Biochemist: The target is a twin-arginine translocation pathway signal protein from Paracoccaceae: MIAAPLALLAATGIAAAQDTGDSMDAMSMATASGMFEGRSNHVSSGGVNIVVDNDRAFVVLGEDFMLDGGPDPRVAFGNDGTYADGTILGALVSLSGKQVYAVPPTMNVEDYSDVVIWCEVAQVPLAVAMLSQ

The starting design is an 86-residue minibinder: DNDDNIPEAEMEAINRRLTEIFLRDGEEGLERAVAEATSRRVLRYFRVIGKFLKAANEAGDAESAETYEQMNIVLMGAWEKAKAAE

Structure prediction before any mutation:
């Protein structure tokens, strides 16, 4: 059945574009969560969850995520509202909606108190979500 | 336009001029000084200030870092205005 192998194609694409992480089960397995607030004269809102799956951590921006703009936005971590150098996970791919960013295995999410949307070119934060358990 | 190859002397001149304006005339003065600039020129400006901000942080110069941070918030807003108008 060639149609059954198409699930493998969906699995490879789904690994990058899977949009099922907002299910109630995935959210209930979050180890930390927070809500974004804007910084540097920007407006931001919406939630973020830290999800661990098979000892791999992910930063999951919620369906309600929104940032009003800013140049060169990057998803990163911080402490007490301050960006932690060297923690950029990737460029922010959309100003709104659900997004998933993998955390490198060399990085321990428990070392950080915040998820930060960082403007790398201007060296200022655009948004901060303080994490709680 | 190659922002990564800005000559060091040009970077220092940009930094000195914008910092002098900011220290003299504050946020509103800096905003006025770049109000007629294209978004590309303003991007060049806050990239230069961002490099000095990163260097100030690495050197532990908290006073300069705070000044550069305030300047870059203004310049980033000016860039956004210029982008919206283009």
């Amino acid at each position: 059945m060639i149609a059954a192998p198409l699930a493998l194609l969906a699995a490879t694409g789904i690994a990058a574009a899977q949009d099922t992480g907002d299910s109630m089960d995935a959210m209930s397995m979050a180890t930390a969560s927070g809500m974004f607030e804007g910084r540097s004269n920007h407006v931001s809102s919406g939630g973020v969850n830290i999800v661990v799956d098979n000892d791999r951590a992910f930063v999951v921006l919620g369906e309600d995520f929104m940032l009003d703009g800013g140049p060169d936005p990057r998803v990163a971590f911080g402490n007490d509202g301050t960006y932690a150098d060297g923690t950029i996970l990737g460029a922010l791919v959309s100003l709104s909606g659900k997004q998933v960013y993998a955390v490198p295995p060399t990085m321990n999410v428990e070392d950080y108190s915040d998820v930060v949307i960082w403007c790398e070119v201007a060296q200022v934060p655009l948004a901060v979500a303080m994490l709680s358990q | 336009d190659n922002d990564d190859n800005i000559p060091e002397a040009e970077m220092e001149a940009i930094n000195r001029r914008l910092t002098e304006i900011f220290l003299r005339d504050g946020e509103e003065g800096l905003e006025r000084a770049v109000a007629e600039a294209t978004s590309r020129r303003v991007l060049r400006y806050f990239r230069v200030i961002g490099k000095f901000l990163k260097a100030a942080n690495e050197a532990g110069d908290a006073e300069s870092a705070e000044t550069y941070e305030q300047m870059n918030i203004v310049l980033m807003g000016a860039w956004e205005k210029a982008k919206a108008a283009e």

Where do they meet?

Structural biologist: The site comprises target loop residues S40 to H42, G69 to D72, V121 and A122, plus strand residues C119, Q123, V124 and L126. The binder faces it with helices 3 and 4. Every structure and outcome here comes from computational prediction, not from measurement.

Biochemist: The first candidate changes E to D at binder position 80. What happens?

Structural biologist: It underperforms in silico. Either acid at this helix 4 position hydrogen-bonds to target H42, and binder M76 gains contact with that histidine. Aspartate has a shorter reach, but the contacts don't explain the decline.

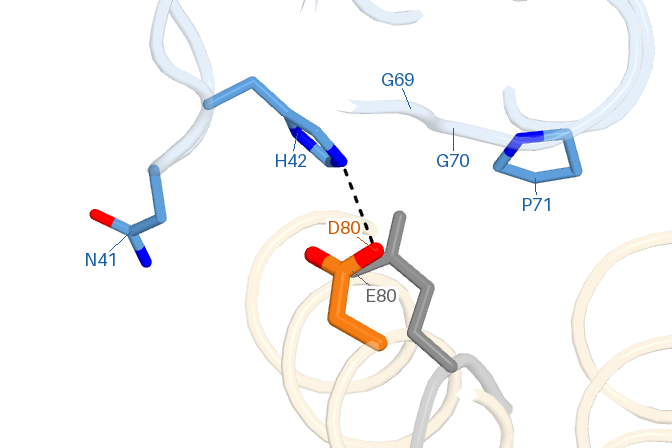
E to D at position 80, with the old side chain gray, the new one orange and target residues, including H42 and G70, blue. Dashes in these pictures mark polar contacts in a single prediction; only those that persist from model to model count as bonds in the text.

Biochemist: What about I to D at position 73?

Structural biologist: The modelled interaction gets much weaker. Isoleucine, on helix 4, rests against target S40, whereas the aspartate version cannot be placed reliably on the target. Partly burying a charge is probably costly here.

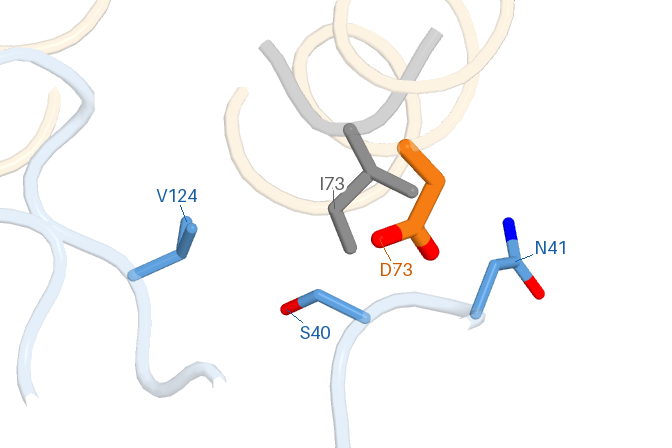
I to D at position 73, near target S40, N41 and V124.

Biochemist: And M to F at position 76?

Structural biologist: That is expected to hurt badly. Methionine reaches from helix 4 in among target P71, C119, V124 and L126. With phenylalanine, no dependable complex emerges, suggesting that a rigid ring cannot fit where the flexible chain does.

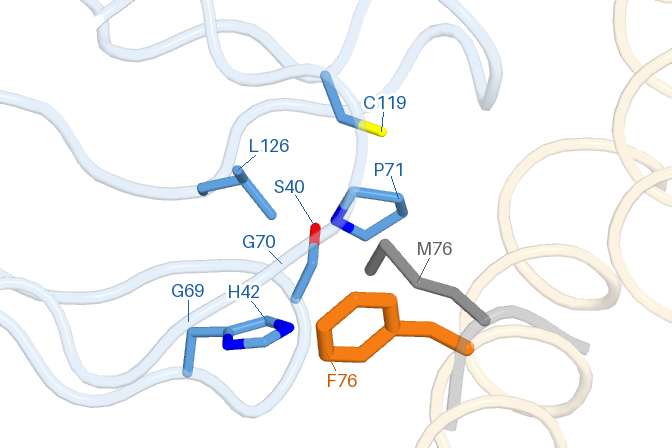
M to F at position 76, overlaid on the earlier design's pose, with target P71, C119 and L126.

Biochemist: How does L to Y at position 43 fare?

Structural biologist: It far outperforms the starting design in silico and becomes the incumbent, the design that subsequent replacements build on. Leucine, on helix 3, has no consistent contact with the target, while tyrosine lies against target V121. Its larger ring plausibly covers more of that nonpolar surface.

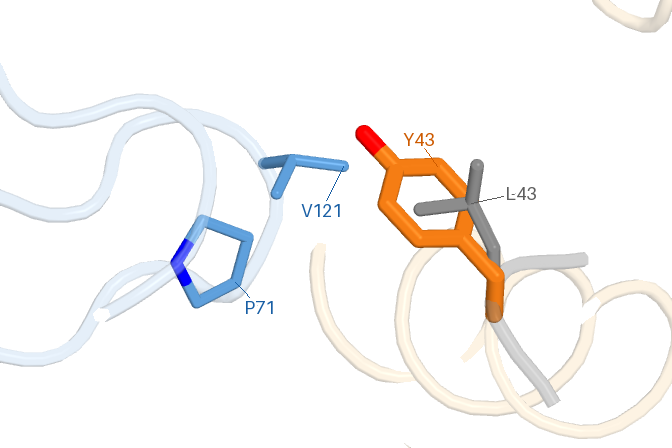
L to Y at position 43, beside target P71 and V121.

Biochemist: With that tyrosine in place, what does E to D at position 80 do?

Structural biologist: The modelled interaction gets weaker. The hydrogen bond to target H42 survives, while binder M76 trades target V124 for C119. Helix 4 may settle a little differently, though the cause of the loss is unclear.

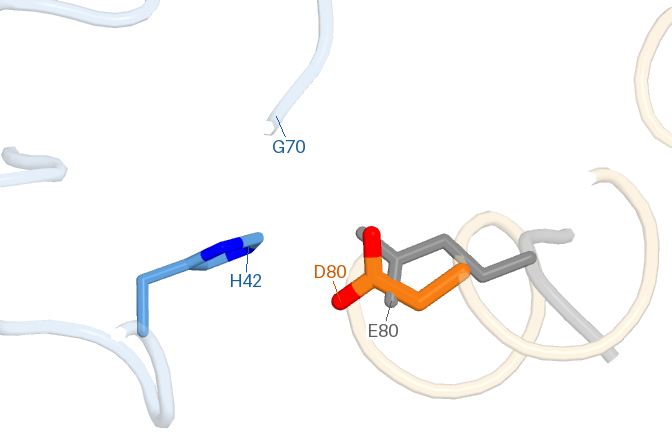
E to D at position 80, with target H42 and G70.

Biochemist: Suppose E to D at position 8 accompanies E to D at position 80.

Structural biologist: The pair underperforms in silico. Position 8, on helix 1, has no regular target partner with either residue. Binder D80 loses the hydrogen bond and only grazes target H42 and G70. Binder M76 again swaps target V124 for C119, and binder W79 picks up target G70. The missing bond may matter, but D80 alone also loses ground with it intact.

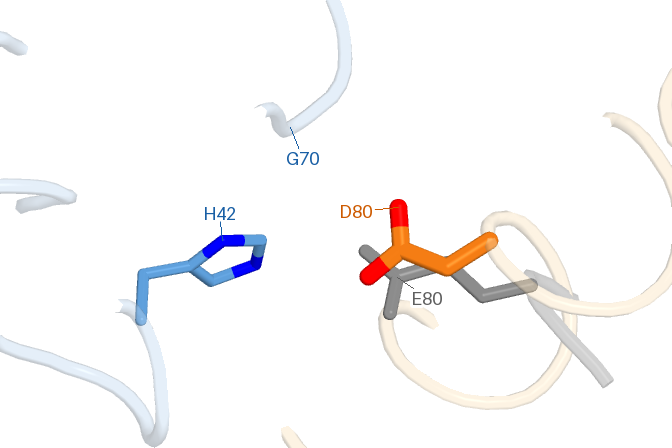
The E to D replacement at position 80, near target H42 and G70.

Biochemist: What comes of G to A at position 77?

Structural biologist: The prediction is essentially unchanged, so the incumbent stays. Neither residue engages the target from this spot on helix 4, and alanine's greater helix preference brings no evident benefit.

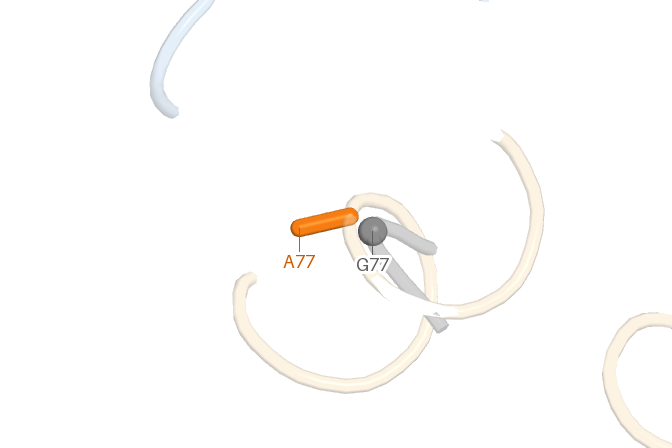
G to A at position 77, with no target residue near enough to draw.

Biochemist: And K to N at position 54?

Structural biologist: It is expected to hurt. In the incumbent, this helix 3 lysine leans on target Q123 and forms a salt bridge with target D85. Asparagine, shorter and neutral, keeps only the Q123 contact, so losing the charge pair is the likely cost.

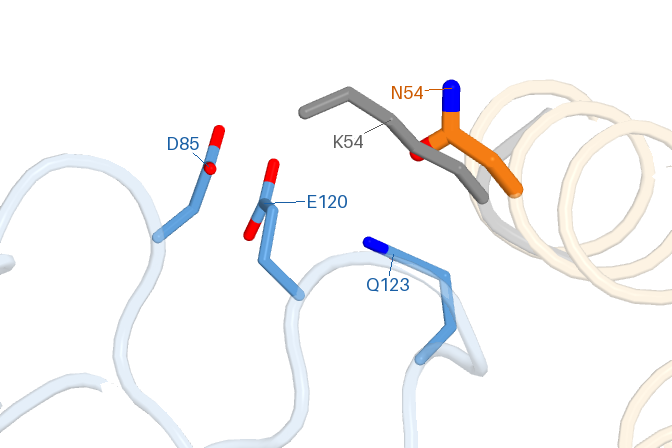
K to N at position 54, with target D85, E120 and Q123.

Biochemist: What about G to L at position 50 together with K to H at position 54?

Structural biologist: That candidate underperforms severely in silico. Binder G50, on helix 3, skims target V121, A122 and Q123, while binder K54 meets target D85 and Q123. After the replacements, the binder's placement is uncertain. Leucine may crowd a close approach, and histidine may forfeit the salt bridge, but their effects can't be separated.

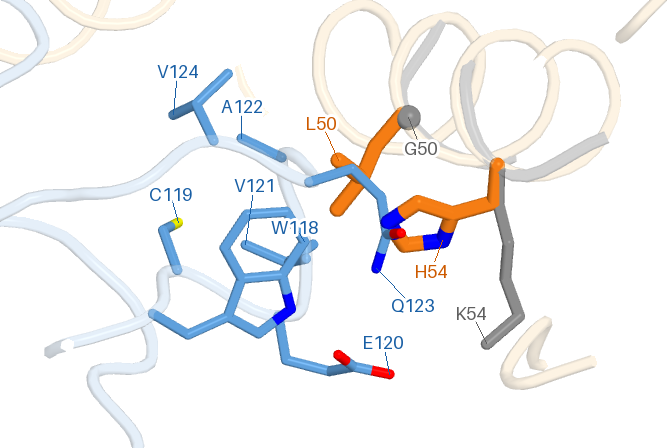
G to L at position 50 and K to H at position 54, overlaid on the earlier design's pose, with target W118 through V124.

Biochemist: How about E to F at position 80?

Structural biologist: The modelled interaction becomes far weaker. Phenylalanine sits against target H42 and G69 but cannot make glutamate's hydrogen bond to the histidine. Binder Y43 gains target P71 and binder W79 gains target G70, while binder M76 loses target V124. The added packing apparently can't make up for what is lost.

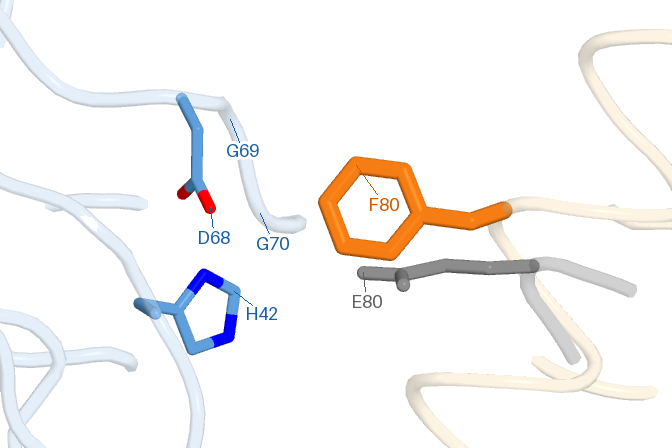
E to F at position 80, near target H42, G69 and G70.

Biochemist: What does M to N at position 76 give?

Structural biologist: It is expected to hurt greatly. The incumbent's methionine touches target P71 and V124, and asparagine leaves no trustworthy arrangement of the two proteins. A short, polar amide seems poorly suited to this largely nonpolar patch.

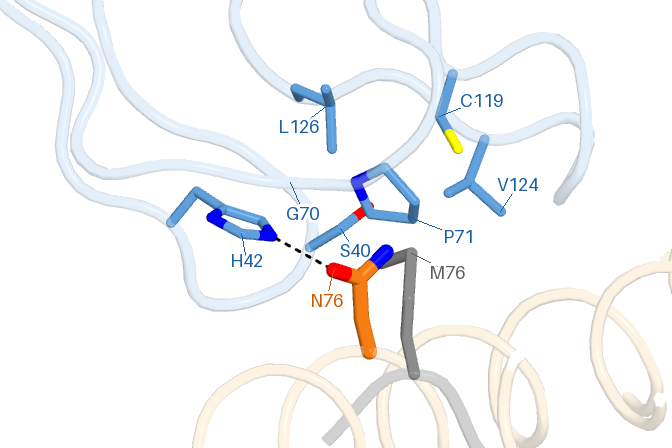
M to N at position 76, among target P71, C119, V124 and L126.

Biochemist: And V to L at position 42, combined with E to D at position 80?

Structural biologist: This candidate outperforms the incumbent in silico, and both replacements carry forward. Binder position 42, on helix 3, makes no lasting target contact before or after. Binder D80 keeps the hydrogen bond to target H42, binder M76 adds target C119, and binder W79 adds target G70. Since D80 alone underperforms in the same background, the leucine appears to make the difference. It might adjust packing within the binder, but the contacts don't show how.

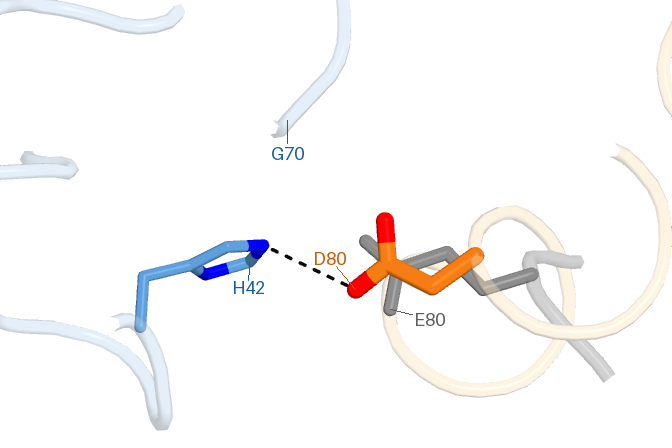
E to D at position 80, alongside target H42 and G70.

Biochemist: What happens with I to T at position 73?

Structural biologist: The modelled interaction weakens. Threonine still meets target S40, and binder Y43 gains target P71. Taken with the larger penalty for aspartate, this suggests that the position prefers nonpolar bulk, even beside a polar serine.

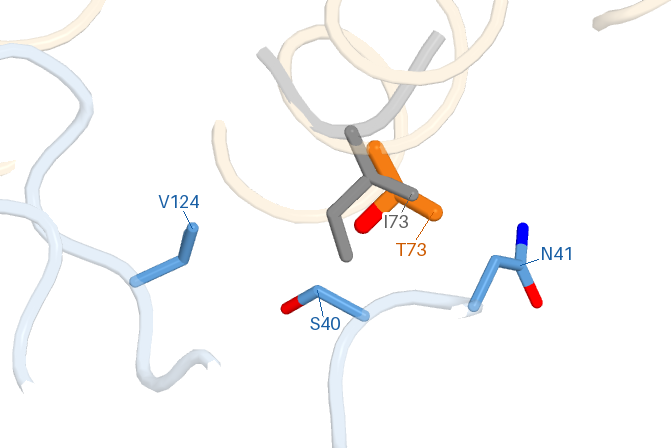
I to T at position 73, with target S40, N41 and V124.

Biochemist: And M to K at position 76?

Structural biologist: It underperforms by a wide margin in silico. Methionine now nestles among target H42, P71, C119, V124 and L126, whereas lysine yields no convincing docked structure. Lysine is also long and flexible, so burying its charge is the probable difficulty.

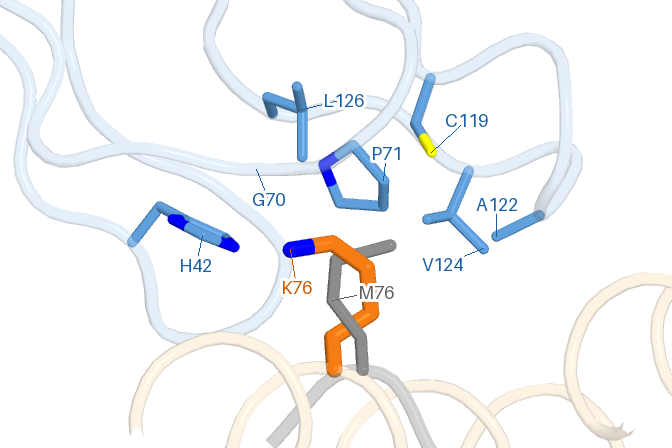
M to K at position 76, among target H42, P71, C119, V124 and L126.

Biochemist: How does F to I at position 46 turn out?

Structural biologist: It is expected to help, and this candidate becomes the incumbent. On helix 3, isoleucine keeps phenylalanine's contacts with target V121 and A122 but gives up target P71, which binder Y43 takes over. Binder M76 gains target A122, and binder D80 adds a hydrogen bond to the backbone of target G70. The smaller side chain may let its neighbours settle closer.

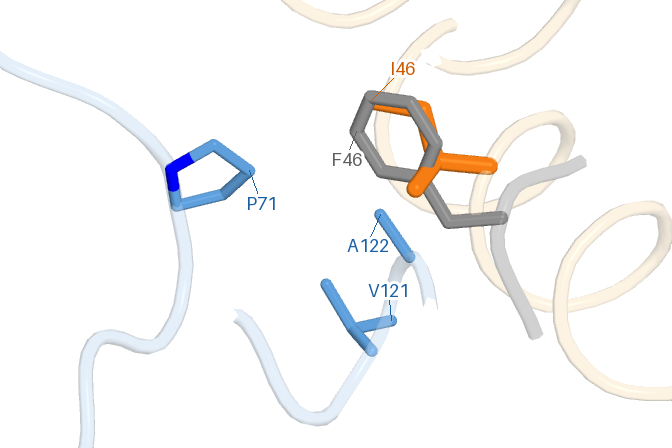
F to I at position 46, beside target P71, V121 and A122.

Biochemist: What about T to S at position 38 with L to A at position 53?

Structural biologist: The candidate comes out about level in silico, and neither replacement is kept. Position 38, in a binder loop, has no persistent target contact either way. On helix 3, leucine rests on target Q123, which alanine only brushes, so that contact seems to contribute little.

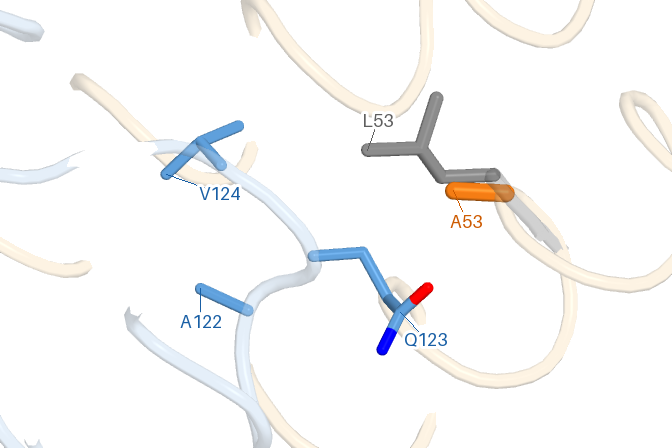
L to A at position 53, near target A122, Q123 and V124.

Biochemist: Which design is best overall?

Structural biologist: The one with V to L at position 42, L to Y at position 43, F to I at position 46 and E to D at position 80. It far outperforms the start in silico, and its interface is predicted with confidence.

Its sequence is: DNDDNIPEAEMEAINRRLTEIFLRDGEEGLERAVAEATSRRLYRYIRVIGKFLKAANEAGDAESAETYEQMNIVLMGAWDKAKAAE

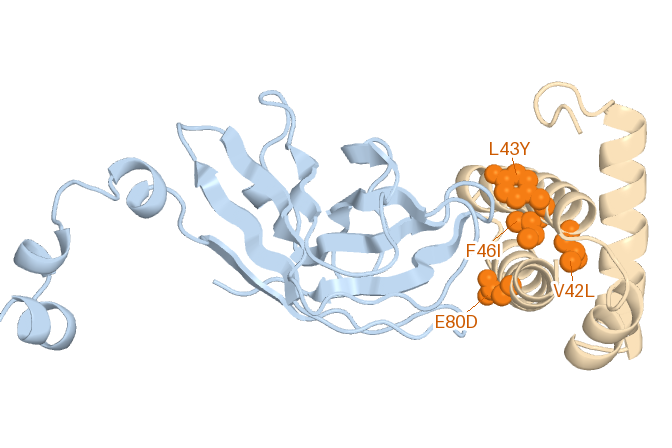
The final complex, with the target pale blue, the binder pale orange and side chains that differ from the start as orange spheres.

Biochemist: So what does this target want from a binder?

Structural biologist: The predictions favor closely fitted nonpolar packing with polar contacts at its edge. On binder helix 4, that means flexible M76 against target P71, C119, V124 and L126, and hydrophobic I73 beside target S40. Position 80 favors an acid that hydrogen-bonds to target H42, though aspartate comes out ahead only alongside binder L42. Binder N72 hydrogen-bonds to the backbone of target A122, binder W79 covers target G70 and P71, and binder R47 and E69 touch target V121 and V124 respectively, but no replacement tests these.

On helix 3, the predictions favor aromatic Y43 and compact, nonpolar I46 around target V121. They also prefer lysine at binder position 54, although its salt bridge is not a steady feature of the final model. They disfavor a ring, a short amide or a charge at binder position 76, polar residues at 73, phenylalanine at 80, and leucine at 50 paired with histidine at 54.